The target is the Brassica protein BnaAnng23220D: MEGSSKKMMKRPIEEVYGCDAAEGFNKGKKETVEHYRALLRLSNEYRLSENDWNLASSKANSIAVQIELLEDIIKADGKFDLTAELEKLKEEHSEAEGMLADVKVKVPDWDKLGESWLHHE

The starting minibinder is: LRVRFEHHFSLETRRMVMISVAMLEKLNLSAEERREMLNIAYGERFGLDFELDGDELIVLKRPN

In silico complex, binder last:
């Protein structure tokens, strides 16, 4: 309910004596609200999944920086035995890259949604 | 952890340095060892210079 029923009194539909016209108007409003809710849900899913991608990407990049640093230290100065830590970081990087590859960014088909919306509006 | 950037540096450069400093602190390196390793890793490749001022690590651009 409810239709911005205040607007209904300005249209011939509400001036018609049958209740079928009022039902059509309210059904149209309900469908519009349902479209709006669907767009919000899809937009939120996109935002959350994009955030997941950004977090996974940032993690993988951080580990890559640390790997490069340890490799440079090992090459330049043999007094630090960092081989075990380097191998641990390489395993963590592989896991982080796998997680990043598994992230699915839920991009709405904006063209199809916009096309359908325009036809019904 | 006290790091000071003497010049304008990109967000990527600042992030790289801070990740590296945190890693070096976990390895229990002295402040001078951390400075030395950073100059080895990033000096020539990125045109950076690392100095100590007391407990503070100073990040500079190499002259070119």
């Amino acid at each position: 309910m409810e239709g911005s029923s205040k607007k209904m009194m300005k249209r011939p539909i509400e001036e018609v004596y049958g209740c079928d016209a009022a039902e059509g108007f309210n059904k149209g409003k309900k469908e519009t609200v349902e479209h709006y809710r669907a767009l919000l849900r899809l937009s939120n899913e996109y935002r959350l999944s994009e955030n997941d991608w950004n977090l996974a990407s940032s993690k993988a990049n951080s580990i890559a920086v640390q790997i490069e640093l340890l490799e440079d230290i090992i090459k330049a100065d043999g007094k630090f035995d960092l081989t075990a830590e380097l191998e641990k970081l390489k395993e963590e990087h592989s896991e982080a890259e796998g997680m990043l590859a598994d992230v699915k960014v839920k991009v709405p088909d904006w063209d199809k949604l916009g096309e359908s919306w325009l036809h019904h509006e | 952890l006290r790091v000071r950037f003497e010049h304008h540096f990109s967000l990527e450069t600042r992030r790289m340095v801070m990740i590296s400093v945190a890693m070096l602190e976990k390895l229990n390196l002295s402040a001078e060892e951390r400075r030395e390793m950073l100059n080895i890793a990033y000096g020539e490749r990125f045109g950076l210079d690392f100095e100590l001022d007391g407990d503070e690590l100073i990040v500079l651009k190499r002259p070119n």

Every structure and every effect on binding described here is computed, reflecting how a prediction model judges the interface, and none is measured.

What happens if the binder takes L24→F/R45→M? Its L24, in helix 1, rests against target L69, and its loop residue R45 forms salt bridges with target E68 and D72. Predicted affinity decreases sharply, and the model cannot place the variant reliably. Losing the charge pairing is a plausible cause, though the larger ring at 24 may share the blame.

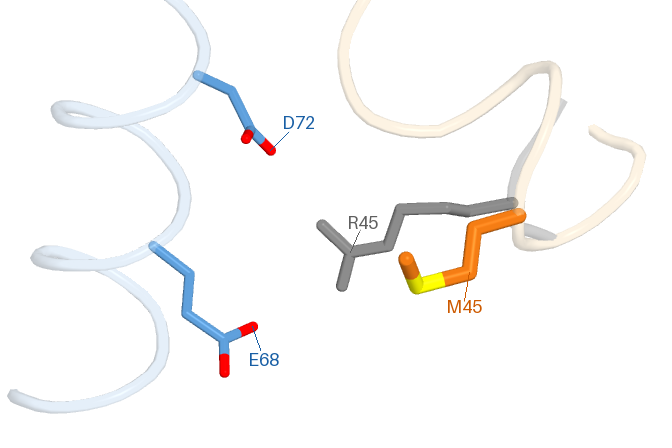
R45→M by target E68 and D72, overlaid on the parent's pose, with the old side chain gray, the new one orange and target residues blue. The close-ups each come from a single predicted structure, whose polar contacts are dashed; some don't hold up in repeat predictions, and the text doesn't count them.

How does M37→L fare, in the binder's helix 2, where methionine lies against target I73? It comes out behind in the prediction, with no dependable pose. In this parent, the shorter, branched leucine may fit less readily than flexible methionine.

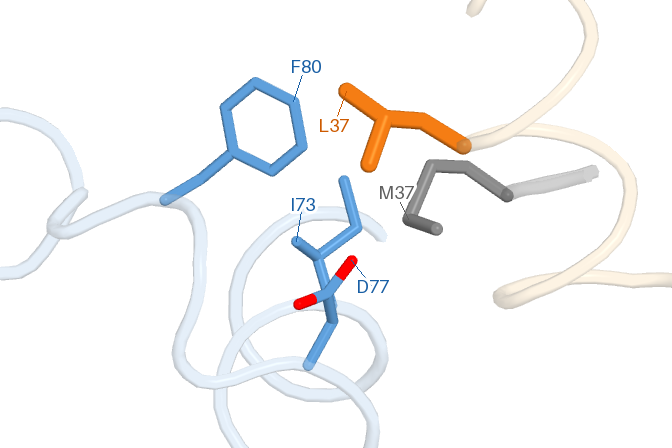
M37→L with target I73, D77 and F80.

What about S20→V/M23→K, both in helix 1? Binder S20 grazes target V65 and L69, while M23 lies across target Q66, L69 and L70. The pair is far less likely to bind, by the model, which finds no settled arrangement. Lysine may bring charge among nonpolar leucines, and valine may crowd position 20.

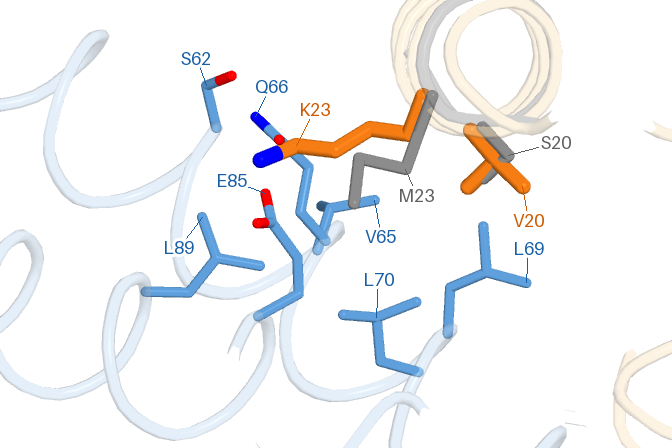
S20→V/M23→K on the parent's pose, near target V65, Q66, L69 and L70.

Suppose the mutations stay hydrophobic, as in I19→L/M23→V? Binder I19 contacts target S62, V65 and Q66, one turn from M23 and its patch around target L70. This variant is predicted to bind much worse, and its placement is uncertain. Side-chain shape probably matters here as well as greasiness.

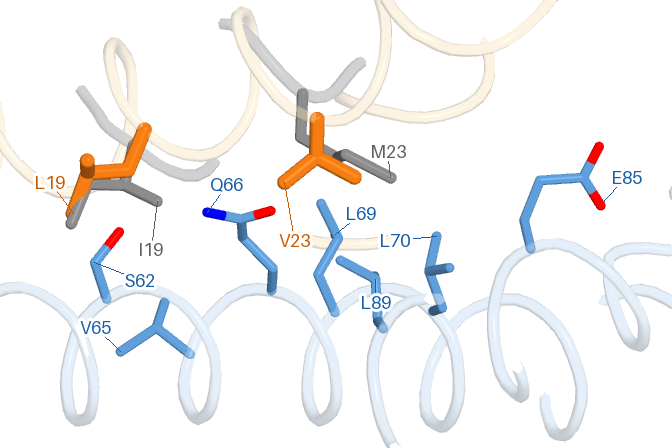
I19→L/M23→V with target S62, V65, Q66, L69 and L70.

What does L24→F/E33→G do? Binder L24 meets target L69, and E33 in helix 2 just brushes target F80. The variant falls far behind in the prediction and has no reliable pose. Glycine could loosen the helix, or phenylalanine could be too bulky.

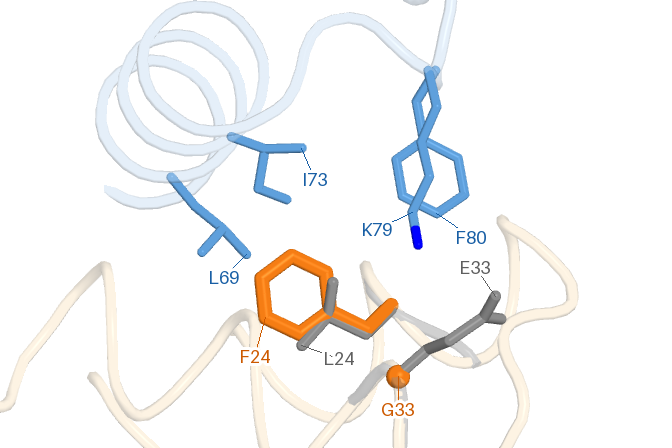
L24→F/E33→G on the parent's pose, with target L69, I73, K79 and F80.

How does the binder respond to L27→F, at a helix 1 leucine that only skims target L70 and L82? The mutation is predicted to be very harmful. No trustworthy contacts emerge, but the result suggests that a light touch need not mean room for a ring.

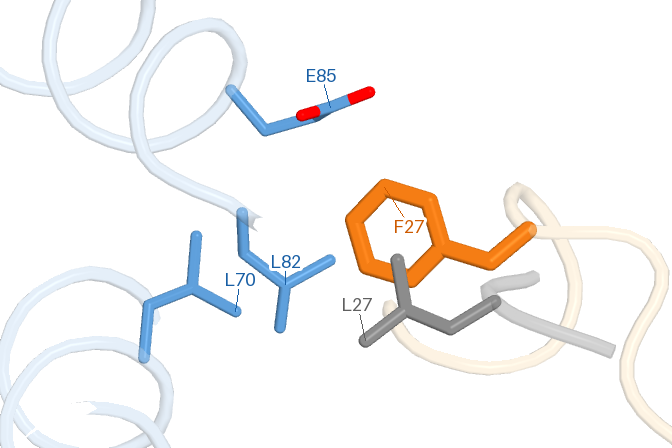
L27→F beside target L70, L82 and E85.

And M16→W/L24→F, in the same helix? Binder M16 has a glancing contact with target V65, and L24 leans on target L69. Predicted affinity drops steeply, leaving the binder without a clear placement. All three variants with F24 have done badly, which casts suspicion on it, although it is never tested alone.

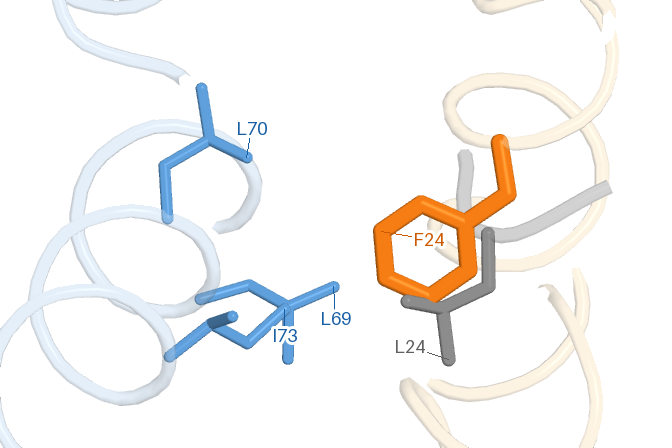
L24→F among target L69, L70 and I73.

What follows from R15→S/S20→A? In helix 1, R15 hydrogen-bonds to target S58, including its backbone, while S20 lightly touches target V65 and L69. The model rates this pair much less likely to bind and cannot settle its position. Serine is probably too short to replace arginine's bonds, though alanine may also contribute.

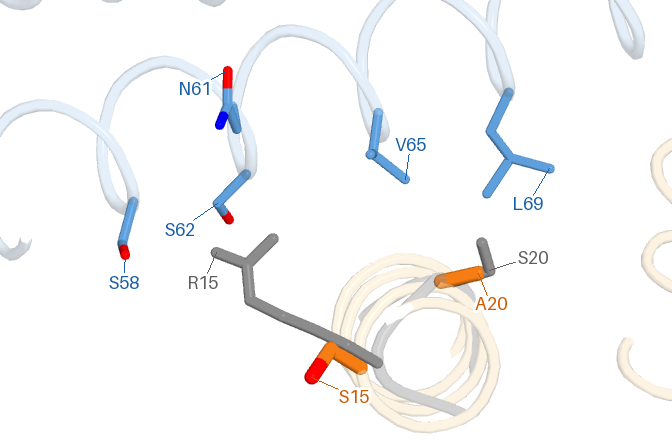
R15→S/S20→A with target S58, N61, S62, V65 and L69.

What if M37→E puts an acid where the binder touches target I73? Binding is predicted to be far worse, and no convincing complex forms. Pressing a charge against a nonpolar side chain likely costs it water without offering a partner in return.

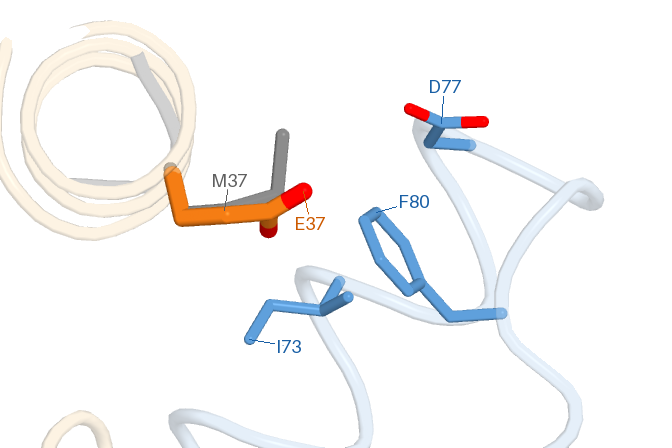
M37→E on the parent's pose, near target I73, D77 and F80.

Where does M23→L/R34→I lead? Binder M23 covers target Q66, L69 and L70, whereas R34 in helix 2 has no lasting contact with the target. The pair comes out ahead in the prediction and becomes the parent. L23 sits against target Q66 and L70, and I34 still lacks a steady partner. Leucine may fill the patch with less flexibility to lose, but the contacts do not show which mutation helps.

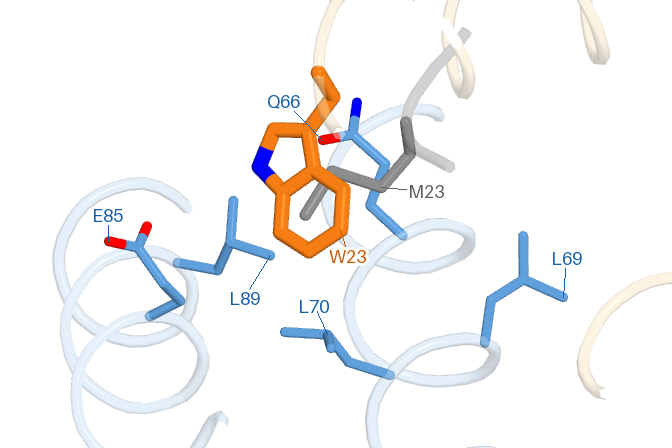

M23→W with target Q66, L69, L70, E85 and L89.And what of R15→S/M23→W, made on the starting design in the round just before M23→L/R34→I? It replaces both the binder's link to target S58 and the methionine over target Q66, L69 and L70. Predicted affinity decreases greatly, with no secure pose, perhaps through lost hydrogen bonds, an oversized tryptophan or both. Of these two rounds, only M23→L/R34→I is carried forward.



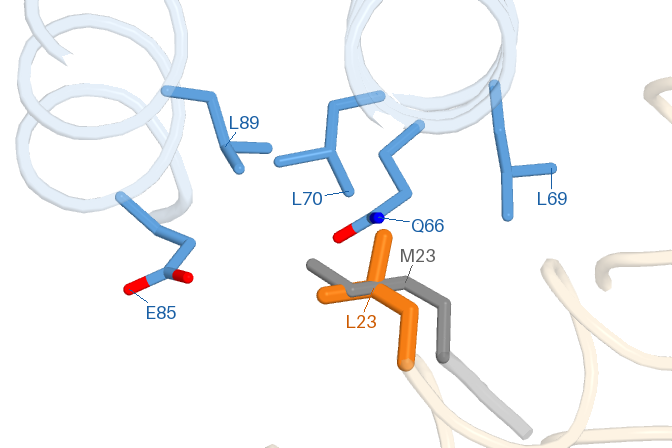
M23→L with target Q66, L69, L70, E85 and L89.

How does this new parent take S20→L, where serine scarcely reaches target V65 and L69? The mutation is predicted to be very harmful, and the binder loses its defined position. Since it comes alone, it is good evidence that position 20 has little space for a large side chain.

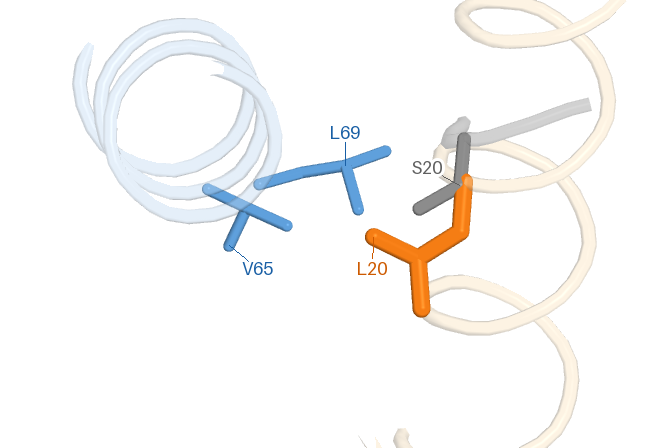
S20→L facing target V65 and L69.

What comes of R15→E/Y42→F? Binder R15 bonds to target S58, and Y42 in helix 2 rests on target L69. The variant is far less likely to bind, by the model, and cannot be placed with confidence. Glutamate cannot donate hydrogen bonds as arginine does, though the missing tyrosine hydroxyl could matter too.

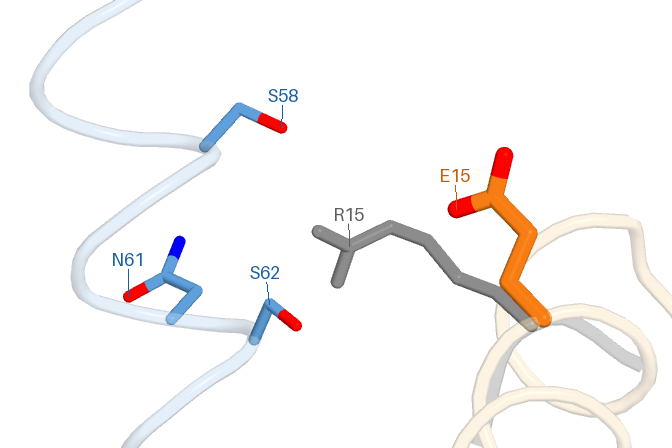
R15→E near target S58, N61 and S62.

What does L23→T change, at the binder's contact with target Q66 and L70? Predicted affinity decreases. T23 hydrogen-bonds to target Q66 and touches Q66 and L69, but no longer reaches L70. The new bond apparently does not repay the lost hydrophobic coverage.

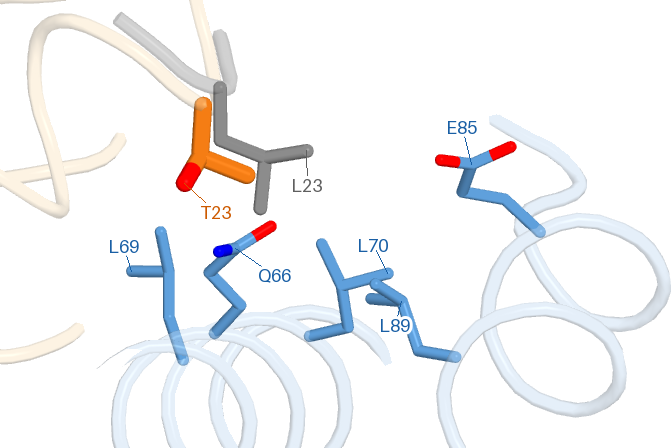
L23→T with target Q66, L69 and L70.

How about S20→Y/E36→Q? Binder S20 skims target V65 and L69, while E36 in helix 2 lies near the like-charged target D77 and pairs with target K79. The variant lands far behind in the prediction, its pose unresolved. Tyrosine probably overfills position 20, and glutamine would give up a salt bridge along with the repulsion.

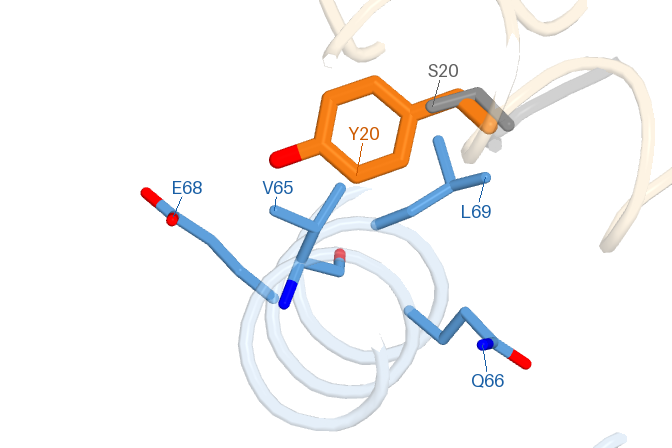
S20→Y on the parent's pose, by target V65, Q66, E68 and L69.

What is the effect of L27→N/E33→W? In this parent, L27 lies against target E85 and E33 against target F80. The pair is predicted to bind much worse, with no firm placement. Asparagine may sacrifice useful packing, or tryptophan may crowd target F80.

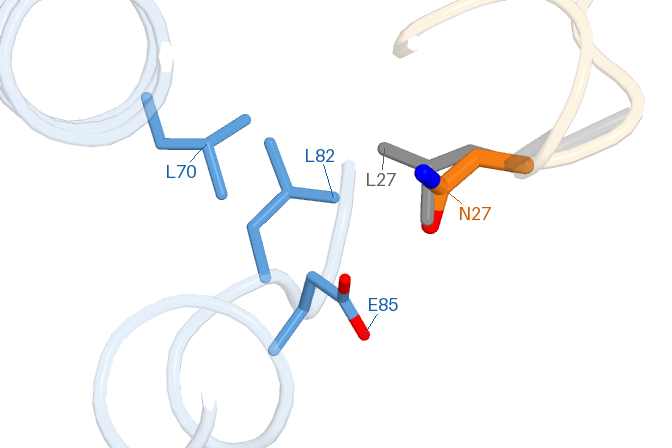
L27→N on the parent's pose, with target L70, L82 and E85.

What does M37→L do now, when the binder's methionine touches both I73 and F80 of the target? It is predicted to be helpful and is kept. L37 holds the same two partners, so the contacts alone do not explain the gain. The same mutation lost before L23 and I34 arrived, suggesting that they subtly alter how helix 2 sits.

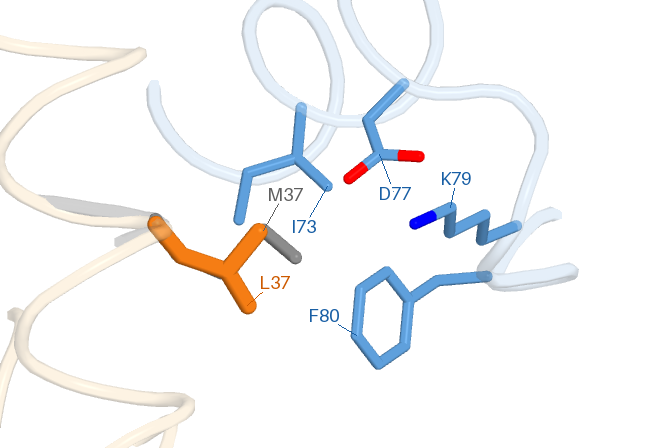
M37→L with target I73, D77, K79 and F80.

What happens with S20→G/L29→F? Binder S20 brushes target V65 and L69, and loop residue L29 rests on target F80. Predicted affinity increases, and both mutations are kept. G20 only grazes target L69, F29 reaches target F80 and L82, and binder L38 gains a contact with target L69. Glycine may allow a closer approach while the ring covers more of the target's loop, but their shares cannot be separated.

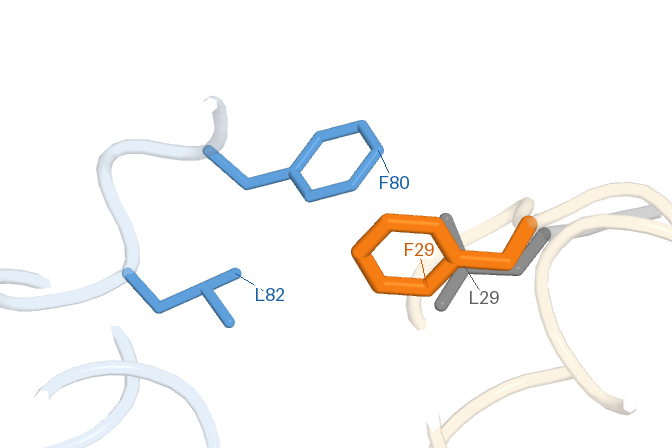
L29→F beside target F80 and L82.

The best design carries S20→G/M23→L/L29→F/R34→I/M37→L and is predicted to bind far better than the start: LRVRFEHHFSLETRRMVMIGVALLEKLNFSAEEIRELLNIAYGERFGLDFELDGDELIVLKRPN

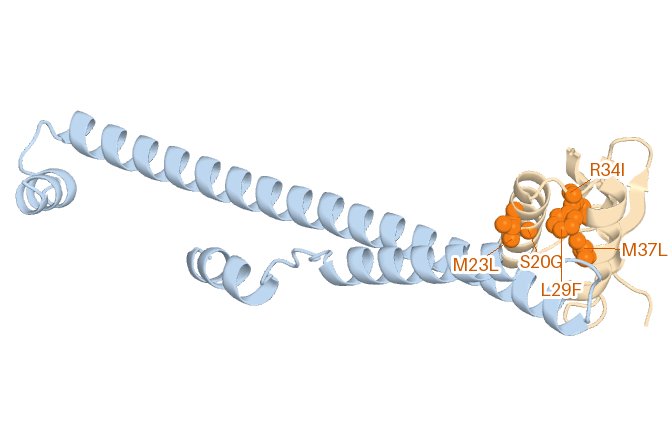
The final complex, with the target pale blue, the binder pale orange and the side chains that differ from the start as orange spheres.

The predictions favor a binder that covers the target's helix from S62 to I73 with well-fitted, largely hydrophobic side chains. Binder I19 meets target S62, V65 and Q66, and binder L23 meets target Q66, L70 and L89. The binder's L24, L38 and Y42 gather around target L69, and its L37 spans target I73 and F80. Nearby, aromatic F29 covers target F80 and L82, and L27 lies against target E85. Two binder arginines supply polar anchors: R15 hydrogen-bonds to target S58 and N61, and R45 pairs with target E68 and D72.

They also favor keeping binder position 20 tiny, and avoiding a ring at 27, threonine at 23 or an acid at 37. Variants that replace either anchoring arginine, put phenylalanine at 24, or put lysine, valine or tryptophan at 23 are predicted to bind much worse, although that evidence comes from paired mutations. Leucine at 37 is favored only once L23 and I34 are present, so a conservative mutation can deserve another try after the parent changes.